# Mutating a minibinder against a ChrR-like cupin domain-containing protein

The target was a ChrR-like cupin domain-containing protein.

Target sequence: MSQLKTILAGLGLAAVTSLPVAAQDRFPDQMVRTPAENIPWQPLFPGVEAFALYGGLDQGVATAFIARTDPGQSMALPHTHSDGYWGFILAGNHQHWEMSEPDQGPILTAGSSWYQPADVPHADLCVGPEHCITLVVFEERADFIPVQ

Starting minibinder: SLEKILAQLEELKKEMEEAADKYVKDPDSEELEKELKELMEEFADVAKEGDPDNPKVKERVKAMQNALFEKVKKDPEAFKMYMHFIILLAELN

Folding the sequences together gives this model.
């Protein structure tokens, strides 16, 4: 029982500084599963939470994330992205439209998908009454650019 | 104590709102950018001290995020600071 006094011999951290948020590994070495009730949602915009499966916003890398959007909320004001991307509806009633369209387009339900070209102003809405869950995939980089 | 933490977050929110108001009017100012970033770091540190999983702390963090978003959402240049804050908060978890 002489090990009770084992010193917390800390690792020498002399070369370690605060690191920026690293991009999540797109191809981890181990299987990963995340039950829906354990998703570590992080706030993204008012009424919108996100969880990156891989990559990260403004990291310059391929990124896939799921978003949970409150009923009556949108991810943001009209916006664009530097690259085109694909979205997929997992739950809820979602609308996605380009600002040039005369209305907000059809309601997209689970199983629906969309593609949005780069640099084209668009918006979205979670119609409700349920939360919307969407998968969003950027092949090369993810960013968010509000339109003035 | 938790009450002291919550009071600190409320005071920092007021300071950040004032700093953000100035920054939005001059987003090229390195001085104003530095001041706002330093307040963001202080806010994040206080939230970490108060436990970022505590519901009352989460409520204050969400209120700060919403307030900052509303101030910068229409200016792409200033919006960079909102993204900076979101990334900083993600590092706490």
């Amino acid at each position: 029982m002489s090990q009770l006094k084992t010193i917390l011999a800390g690792l020498g951290l002399a070369a370690v500084t605060s690191l920026p948020v690293a991009a999540q590994d797109r191809f981890p070495d181990q299987m990963v599963r995340t039950p829906a009730e354990n998703i570590p949602w992080q706030p993204l915009f008012p009424g919108v939470e996100a969880f990156a499966l891989y990559g990260g916003l403004d990291q310059g890398v391929a990124t896939a994330f799921i978003a949970r959007t409150d009923p009556g909320q949108s991810m943001a004001l009209p916006h664009t992205h530097s690259d085109g991307y694909w979205g997929f509806i997992l739950a809820g009633n979602h609308q996605h439209w380009e600002m040039s369209e005369p209305d907000q387009g059809p309601i997209l339900t689970a199983g629906s998908s969309w593609y949005q070209p780069a640099d084209v102003p668009h918006a979205d809405l979670c119609v409700g009454p349920e939360h919307c869950i969407t998968l969003v995939v950027f092949e090369e980089r993810a960013d968010f650019i509000p339109v003035q | 104590s938790l009450e002291k933490i919550l009071a600190q977050l409320e005071e920092l929110k007021k300071e950040m709102e004032e700093a953000a108001d100035k920054y939005v009017k001059d987003p090229d100012s390195e001085e104003l950018e530095k001041e706002l970033k330093e307040l963001m770091e202080e806010f994040a540190d206080v939230a970490k001290e108060g436990d970022p999983d505590n519901p009352k702390v989460k409520e204050r963090v969400k209120a700060m995020q919403n307030a900052l978003f509303e101030k910068v959402k229409k200016d792409p240049e200033a919006f960079k600071m909102y993204m900076h804050f979101i990334i900083l908060l993600a590092e706490l978890n």

All structures here were computer models, and every effect on binding was predicted from them rather than measured.

## Y82V

Y82V was predicted to reduce affinity sharply relative to the starting design, the first parent. The binder's Tyr82, on helix 4, had hydrogen-bonded to the backbone of target Leu44 and packed against Phe45, both in a strand. Valine has neither the reach nor the hydroxyl for that job, and the mutant could not be placed reliably on the target.

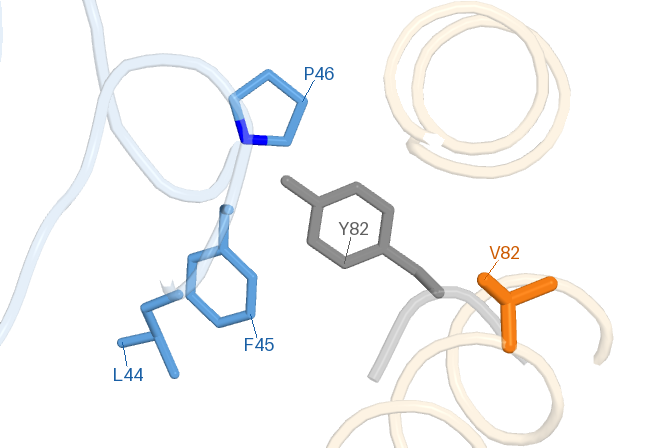
Y82V near target Leu44, Phe45 and Pro46, with the old side chain in gray, the new one in orange and target residues in blue. Only one of the repeated predictions is pictured each time, with dashes for its possible hydrogen bonds; only those that persist from model to model count as bonds in the text.

## Y82I

With Y82I, the binder was expected to hold the target far more loosely than the parent did. Again, no convincing complex emerged. Isoleucine is a little larger than valine but equally unable to hydrogen-bond through its side chain, suggesting that a branched hydrocarbon was no substitute for tyrosine's ring and hydroxyl.

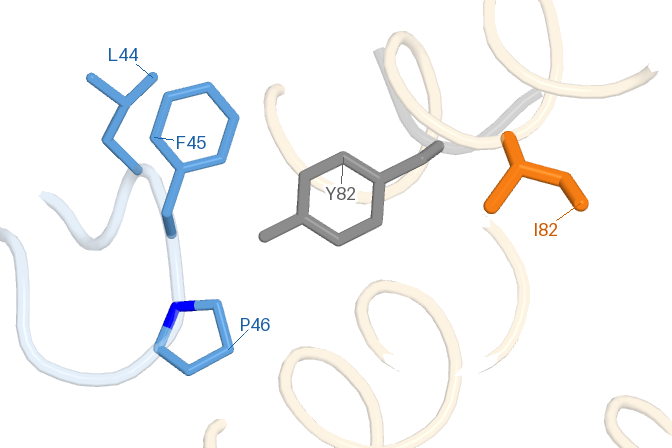
Y82I laid onto the parent's pose, near target Leu44, Phe45 and Pro46.

## K74N

Predicted affinity for the K74N mutant stayed about the same. Lys74, in a binder loop, had only grazed target Gln148, and asparagine found no lasting partner. The binder shifted on the target, but the lysine had apparently contributed little. The parent was kept.

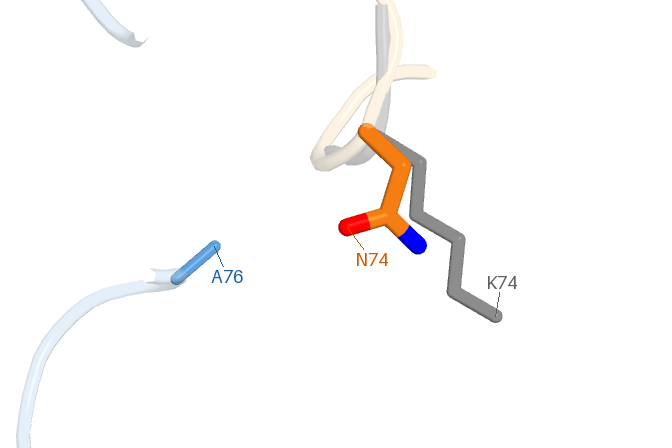
K74N near target Ala76, with the parent laid onto the mutant's pose.

## I87N

Against the parent, I87N was predicted to make a better binder. Ile87, on helix 4, had merely brushed Leu57 in a target loop, whereas asparagine hydrogen-bonded to that residue's backbone. The binder's Met83 also gained packing against target Asp58. Loops often leave backbone groups available, which probably made a small amide more useful here than a hydrocarbon. This mutant became the parent.

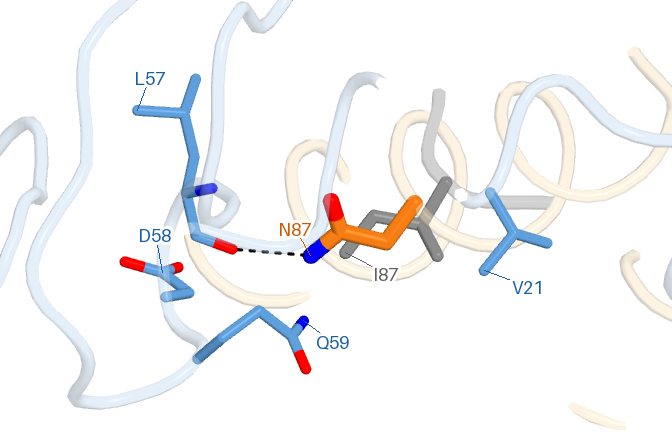
I87N near target Val21, Leu57, Asp58 and Gln59.

## F79P

Modelled binding of the F79P mutant fell far behind the parent's. Phe79, on helix 4, had rested against a hydrophobic patch formed by target Phe45, Phe144 and Pro146. With proline, the models offered no trustworthy binding arrangement. Proline lacks the reach to cover that patch and has no backbone NH to support a helix, so both lost packing and distortion may have mattered.

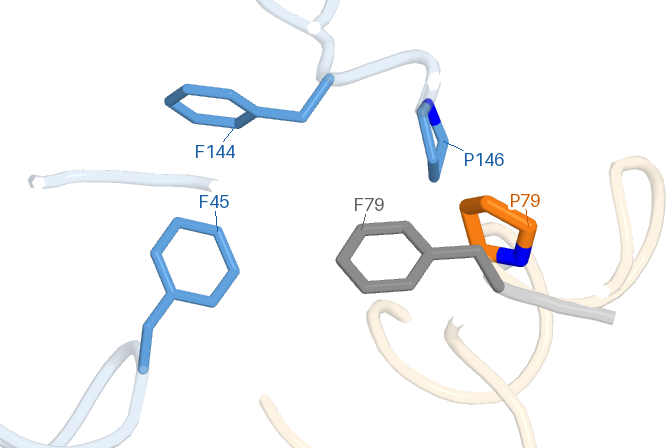
F79P laid onto the parent's pose, near target Phe45, Phe144 and Pro146.

## Q65S

Q65S came out likely on par with the parent in predicted binding. Gln65, on the binder's helix 3, had packed against target Pro43 and hydrogen-bonded to its backbone. The shorter serine hardly reached Pro43, and the binder settled differently. The hydrogen bond seemed dispensable, but the parent stayed.

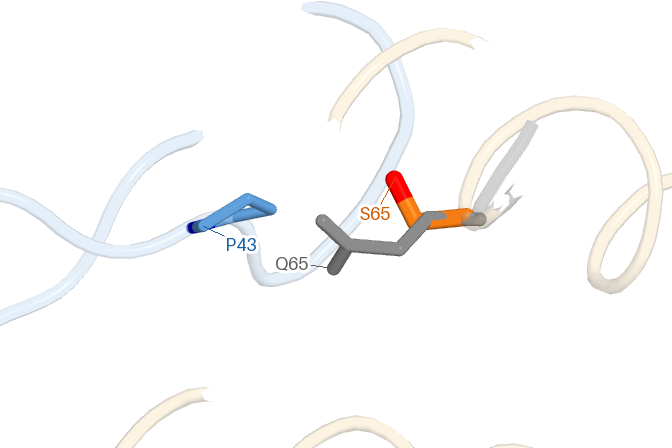
Q65S near target Pro43.

## K34E

The K34E mutation was predicted to be neutral for affinity. Neither lysine nor glutamate at this helix 2 position touched the target consistently, which may explain why reversing the charge mattered so little. The binder moved and its Asn87 picked up packing against target Val21, but the mutation was not adopted.

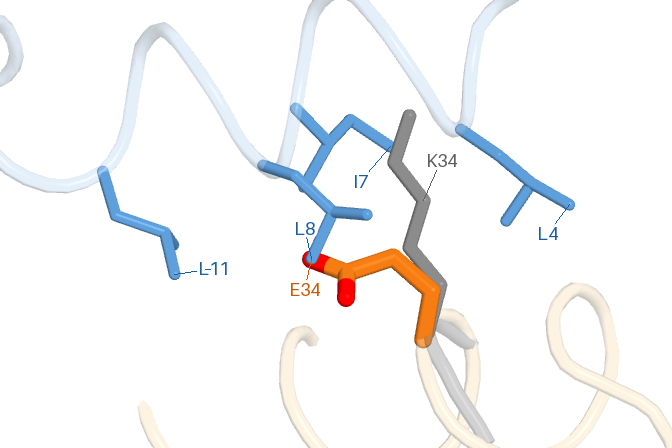
K34E near target Leu4, Ile7, Leu8 and Leu11, with the parent laid onto the mutant's pose.

## F69A

With F69A, the computed grip on the target was much weaker than the parent's. Phe69, on helix 3, had packed against target Phe45 and Pro46, whose rings make good partners for an aromatic side chain. Cutting it back to a methyl group left no dependable model of the complex. Alanine suits helices well, so lost packing was the likelier cause.

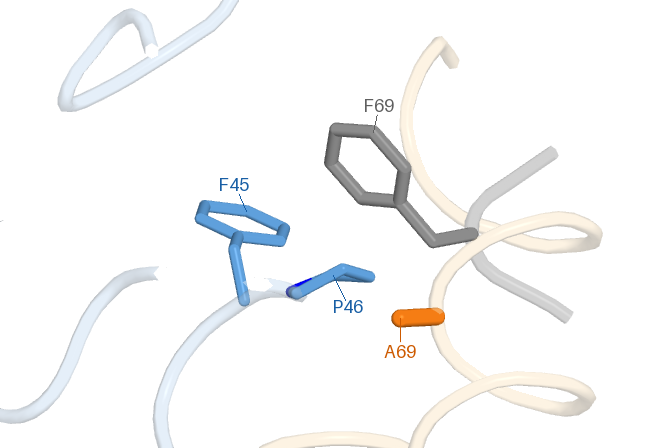
F69A near target Phe45 and Pro46.

## P76N

Predicted affinity barely moved with P76N. The binder's Pro76, at the start of helix 4, had packed against target Pro146 and Gln148. Asparagine kept the Gln148 packing and hydrogen-bonded to both Gln148 and the Pro146 backbone.

As the binder repositioned, its Phe69 reached target Leu77 and its Lys73 backbone bonded to Gln148, but its Phe79 lost target Phe45. Gains and losses may have cancelled, particularly since exposed hydrogen bonds compete with water. Proline was retained.

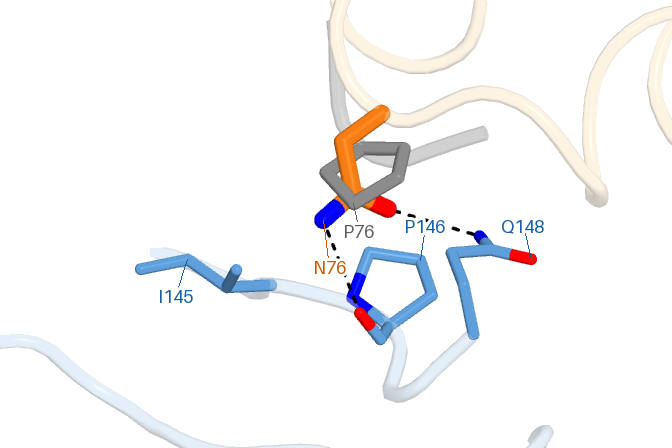
P76N near target Ile145, Pro146 and Gln148.

## I86K

Compared with the parent, I86K was predicted to leave a far poorer binder. Ile86, a turn along helix 4 from Tyr82, had packed against target Leu44. The lysine mutant had no reliable bound position, plausibly because it put a flexible, charged side chain where hydrophobic surfaces had met.

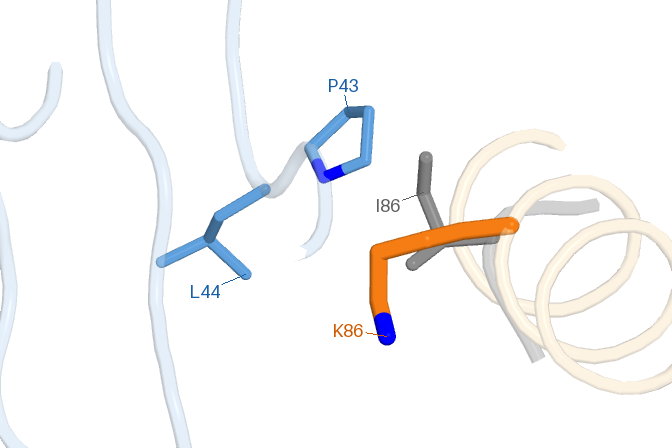
I86K near target Pro43 and Leu44.

## F69S

Predicted binding of the F69S mutant trailed the parent's by a wide margin. As with alanine, removing the binder's ring from target Phe45 and Pro46 left the complex uncertain. Small side chains had now fared badly with or without a hydroxyl, pointing to a need for hydrophobic bulk.

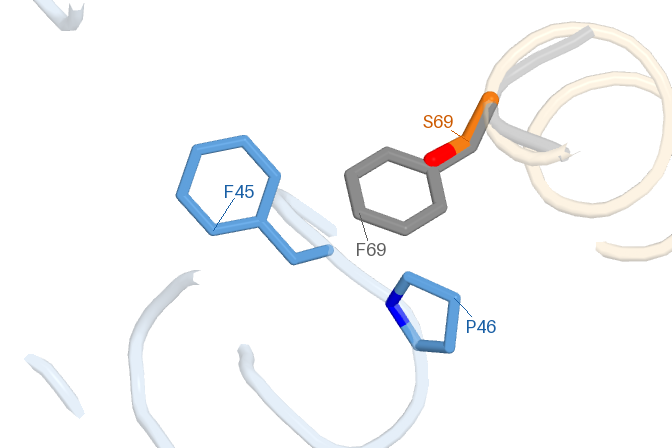
F69S laid onto the parent's pose, near target Phe45 and Pro46.

## N66D+F79M

N66D+F79M was predicted to bind more tightly than the parent. On helix 3, Asp66 packed against target Pro46 just as asparagine had. On helix 4, Met79 kept phenylalanine's contacts with target Phe144 and Pro146 but gave up Phe45. The binder's Met83 gained target Phe144, while its Asn93 lost packing against Gln42.

Unlike proline, methionine is long, flexible and comfortable in a helix, and it may have let Met83 settle into the patch. Neither mutation was tried alone, however, so neither could be given the credit. Both were carried into the new parent.

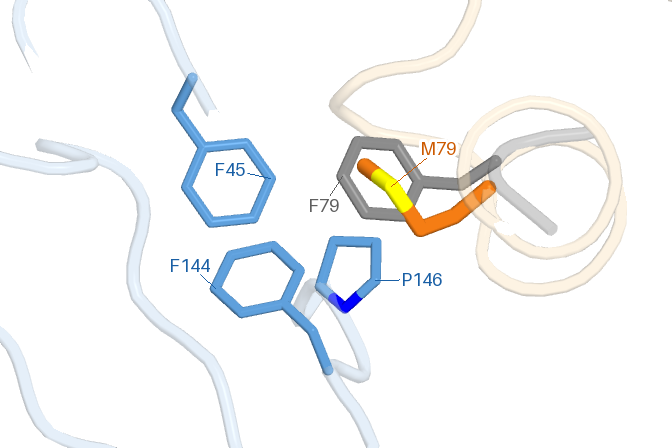
F79M, from the N66D+F79M mutant, near target Phe45, Phe144 and Pro146.

## Q65V

Q65V was predicted to enhance affinity. Valine kept glutamine's packing against target Pro43 but could not make its hydrogen bond to the backbone, and the binder's Lys74 lost contact with target Leu77. The contacts alone did not explain the gain. Together with the neutral serine result, it suggested that the hydrogen bond was optional and that a compact hydrophobic group suited the proline ring. This mutant became the parent.

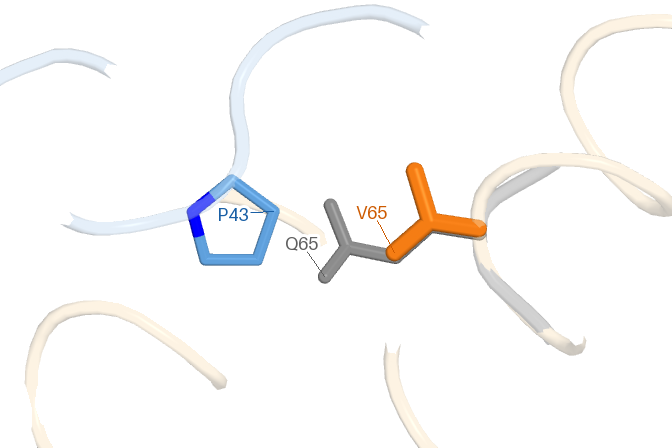
Q65V near target Pro43, with the parent laid onto the mutant's pose.

## K34E

On this parent, K34E was expected to bind about as tightly as the lysine version. Lys34 still had no stable partner, and glutamate only skimmed target Val16. Helix 2 again seemed peripheral at this position, and the parent was kept.

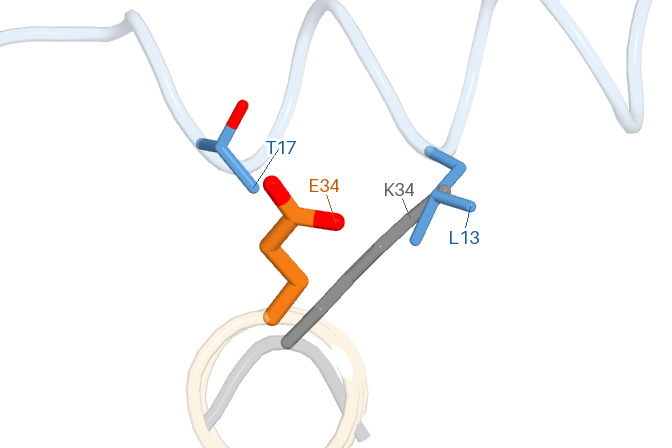
K34E near target Leu13 and Thr17.

## D75N

Predicted affinity for the D75N mutant held steady. In the binder loop before helix 4, aspartate and asparagine each made only glancing contact with target Pro146. The charge apparently mattered little at this edge, and aspartate stayed.

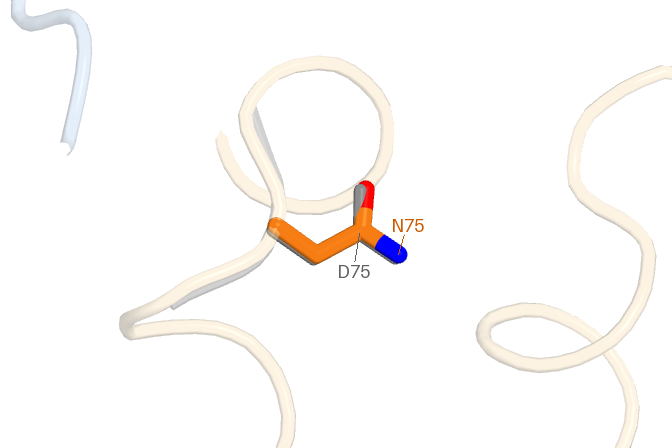
D75N, with no target residue close enough to be drawn.

## Y82V

Made on the current parent, Y82V was predicted to give a much poorer binder. Tyr82 had been packing against target Leu44 and Phe45 while hydrogen-bonding to the Leu44 backbone. Valine made no persistent contact, and the neighboring Met83 lost target Phe144. The mutations adopted along the way had evidently not made tyrosine dispensable, so it was retained.

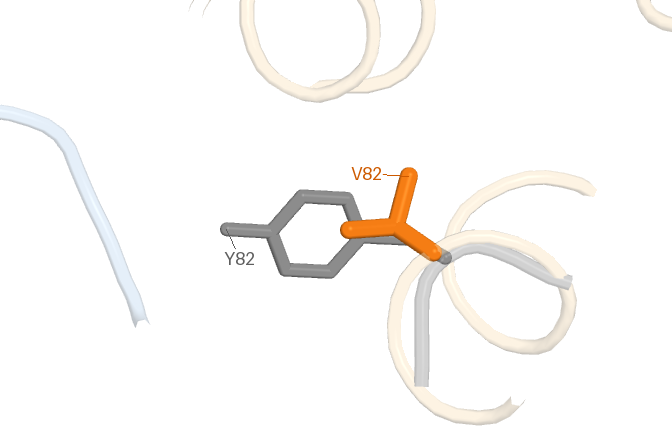
Y82V with the parent laid onto the mutant's pose and no target residue close enough to be drawn.

## M83L

Modelled binding of the M83L mutant resembled the parent's. Met83, on helix 4, had spanned target Phe45, Leu57, Asp58 and Phe144. Leucine kept Leu57 and Asp58 but lost both aromatic partners. Why that cost so little was unclear, though leucine preserved the position's hydrophobic character. Methionine stayed.

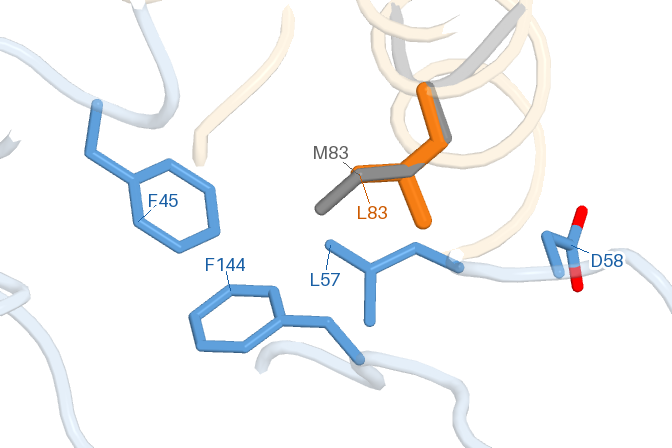
M83L near target Phe45, Leu57, Asp58 and Phe144.

## K73F

K73F came out likely to bind far more loosely than the parent, according to the models. Lys73, on helix 3, had only lightly touched target Pro146, while phenylalanine packed against target Leu77. That seemingly favorable contact did not account for the drop. The rigid ring may have fitted awkwardly, or the lost charge may have mattered. The mutation was dropped.

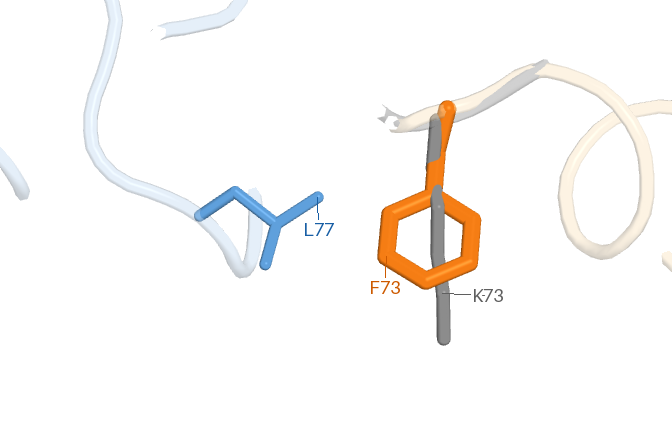
K73F near target Leu77.

## The resulting design

The best design overall was Q65V+N66D+F79M+I87N. It was predicted to bind far better than the starting minibinder, and its interface was modelled with confidence.

Final sequence: SLEKILAQLEELKKEMEEAADKYVKDPDSEELEKELKELMEEFADVAKEGDPDNPKVKERVKAMVDALFEKVKKDPEAMKMYMHFINLLAELN

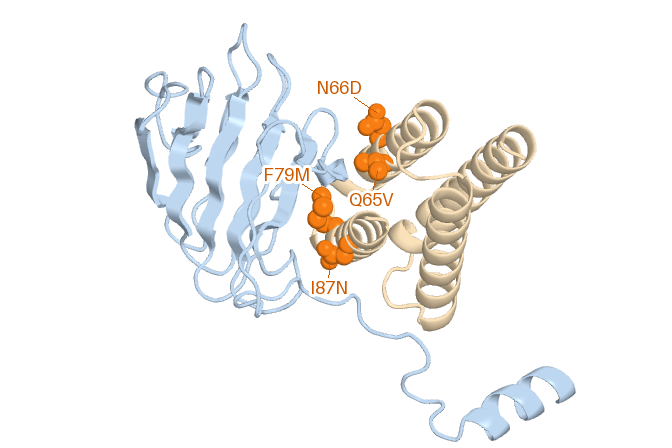
The whole final complex, with the target in pale blue, the binder in pale orange and side chains that differ from the start as orange spheres.

## What this target wants from a binder

The predictions favored hydrophobic packing from helices 3 and 4 around the target's Pro43 to Pro46 stretch. On the binder, that meant a large ring at position 69 against Phe45 and Pro46, tyrosine at 82 to pack on the strand and bond to the Leu44 backbone, and a hydrophobic residue such as isoleucine at 86 against Leu44.

Around that core, the models favored binder Val65 against target Pro43 and binder Asn87 for the Leu57 backbone. Met79, against target Phe144 and Pro146, was favored together with Asp66, against Pro46. Binder position 83 accepted methionine or leucine, and positions 34, 74, 75 and 76 tolerated the substitutions tried. The final model also placed binder Asn87, Leu88 and Glu91 against target Val21, with hydrogen bonds from Glu91 to the target's Ala22 backbone and from Asn93 to its Gln42, although positions 88, 91 and 93 were never varied.

The predictions argued against small side chains at binder position 69, valine or isoleucine at 82, proline at 79, lysine at 86 and phenylalanine at 73. They favored keeping the hydrophobic core and its tyrosine intact, then refining the fit around it, since an added contact did not always improve predicted binding.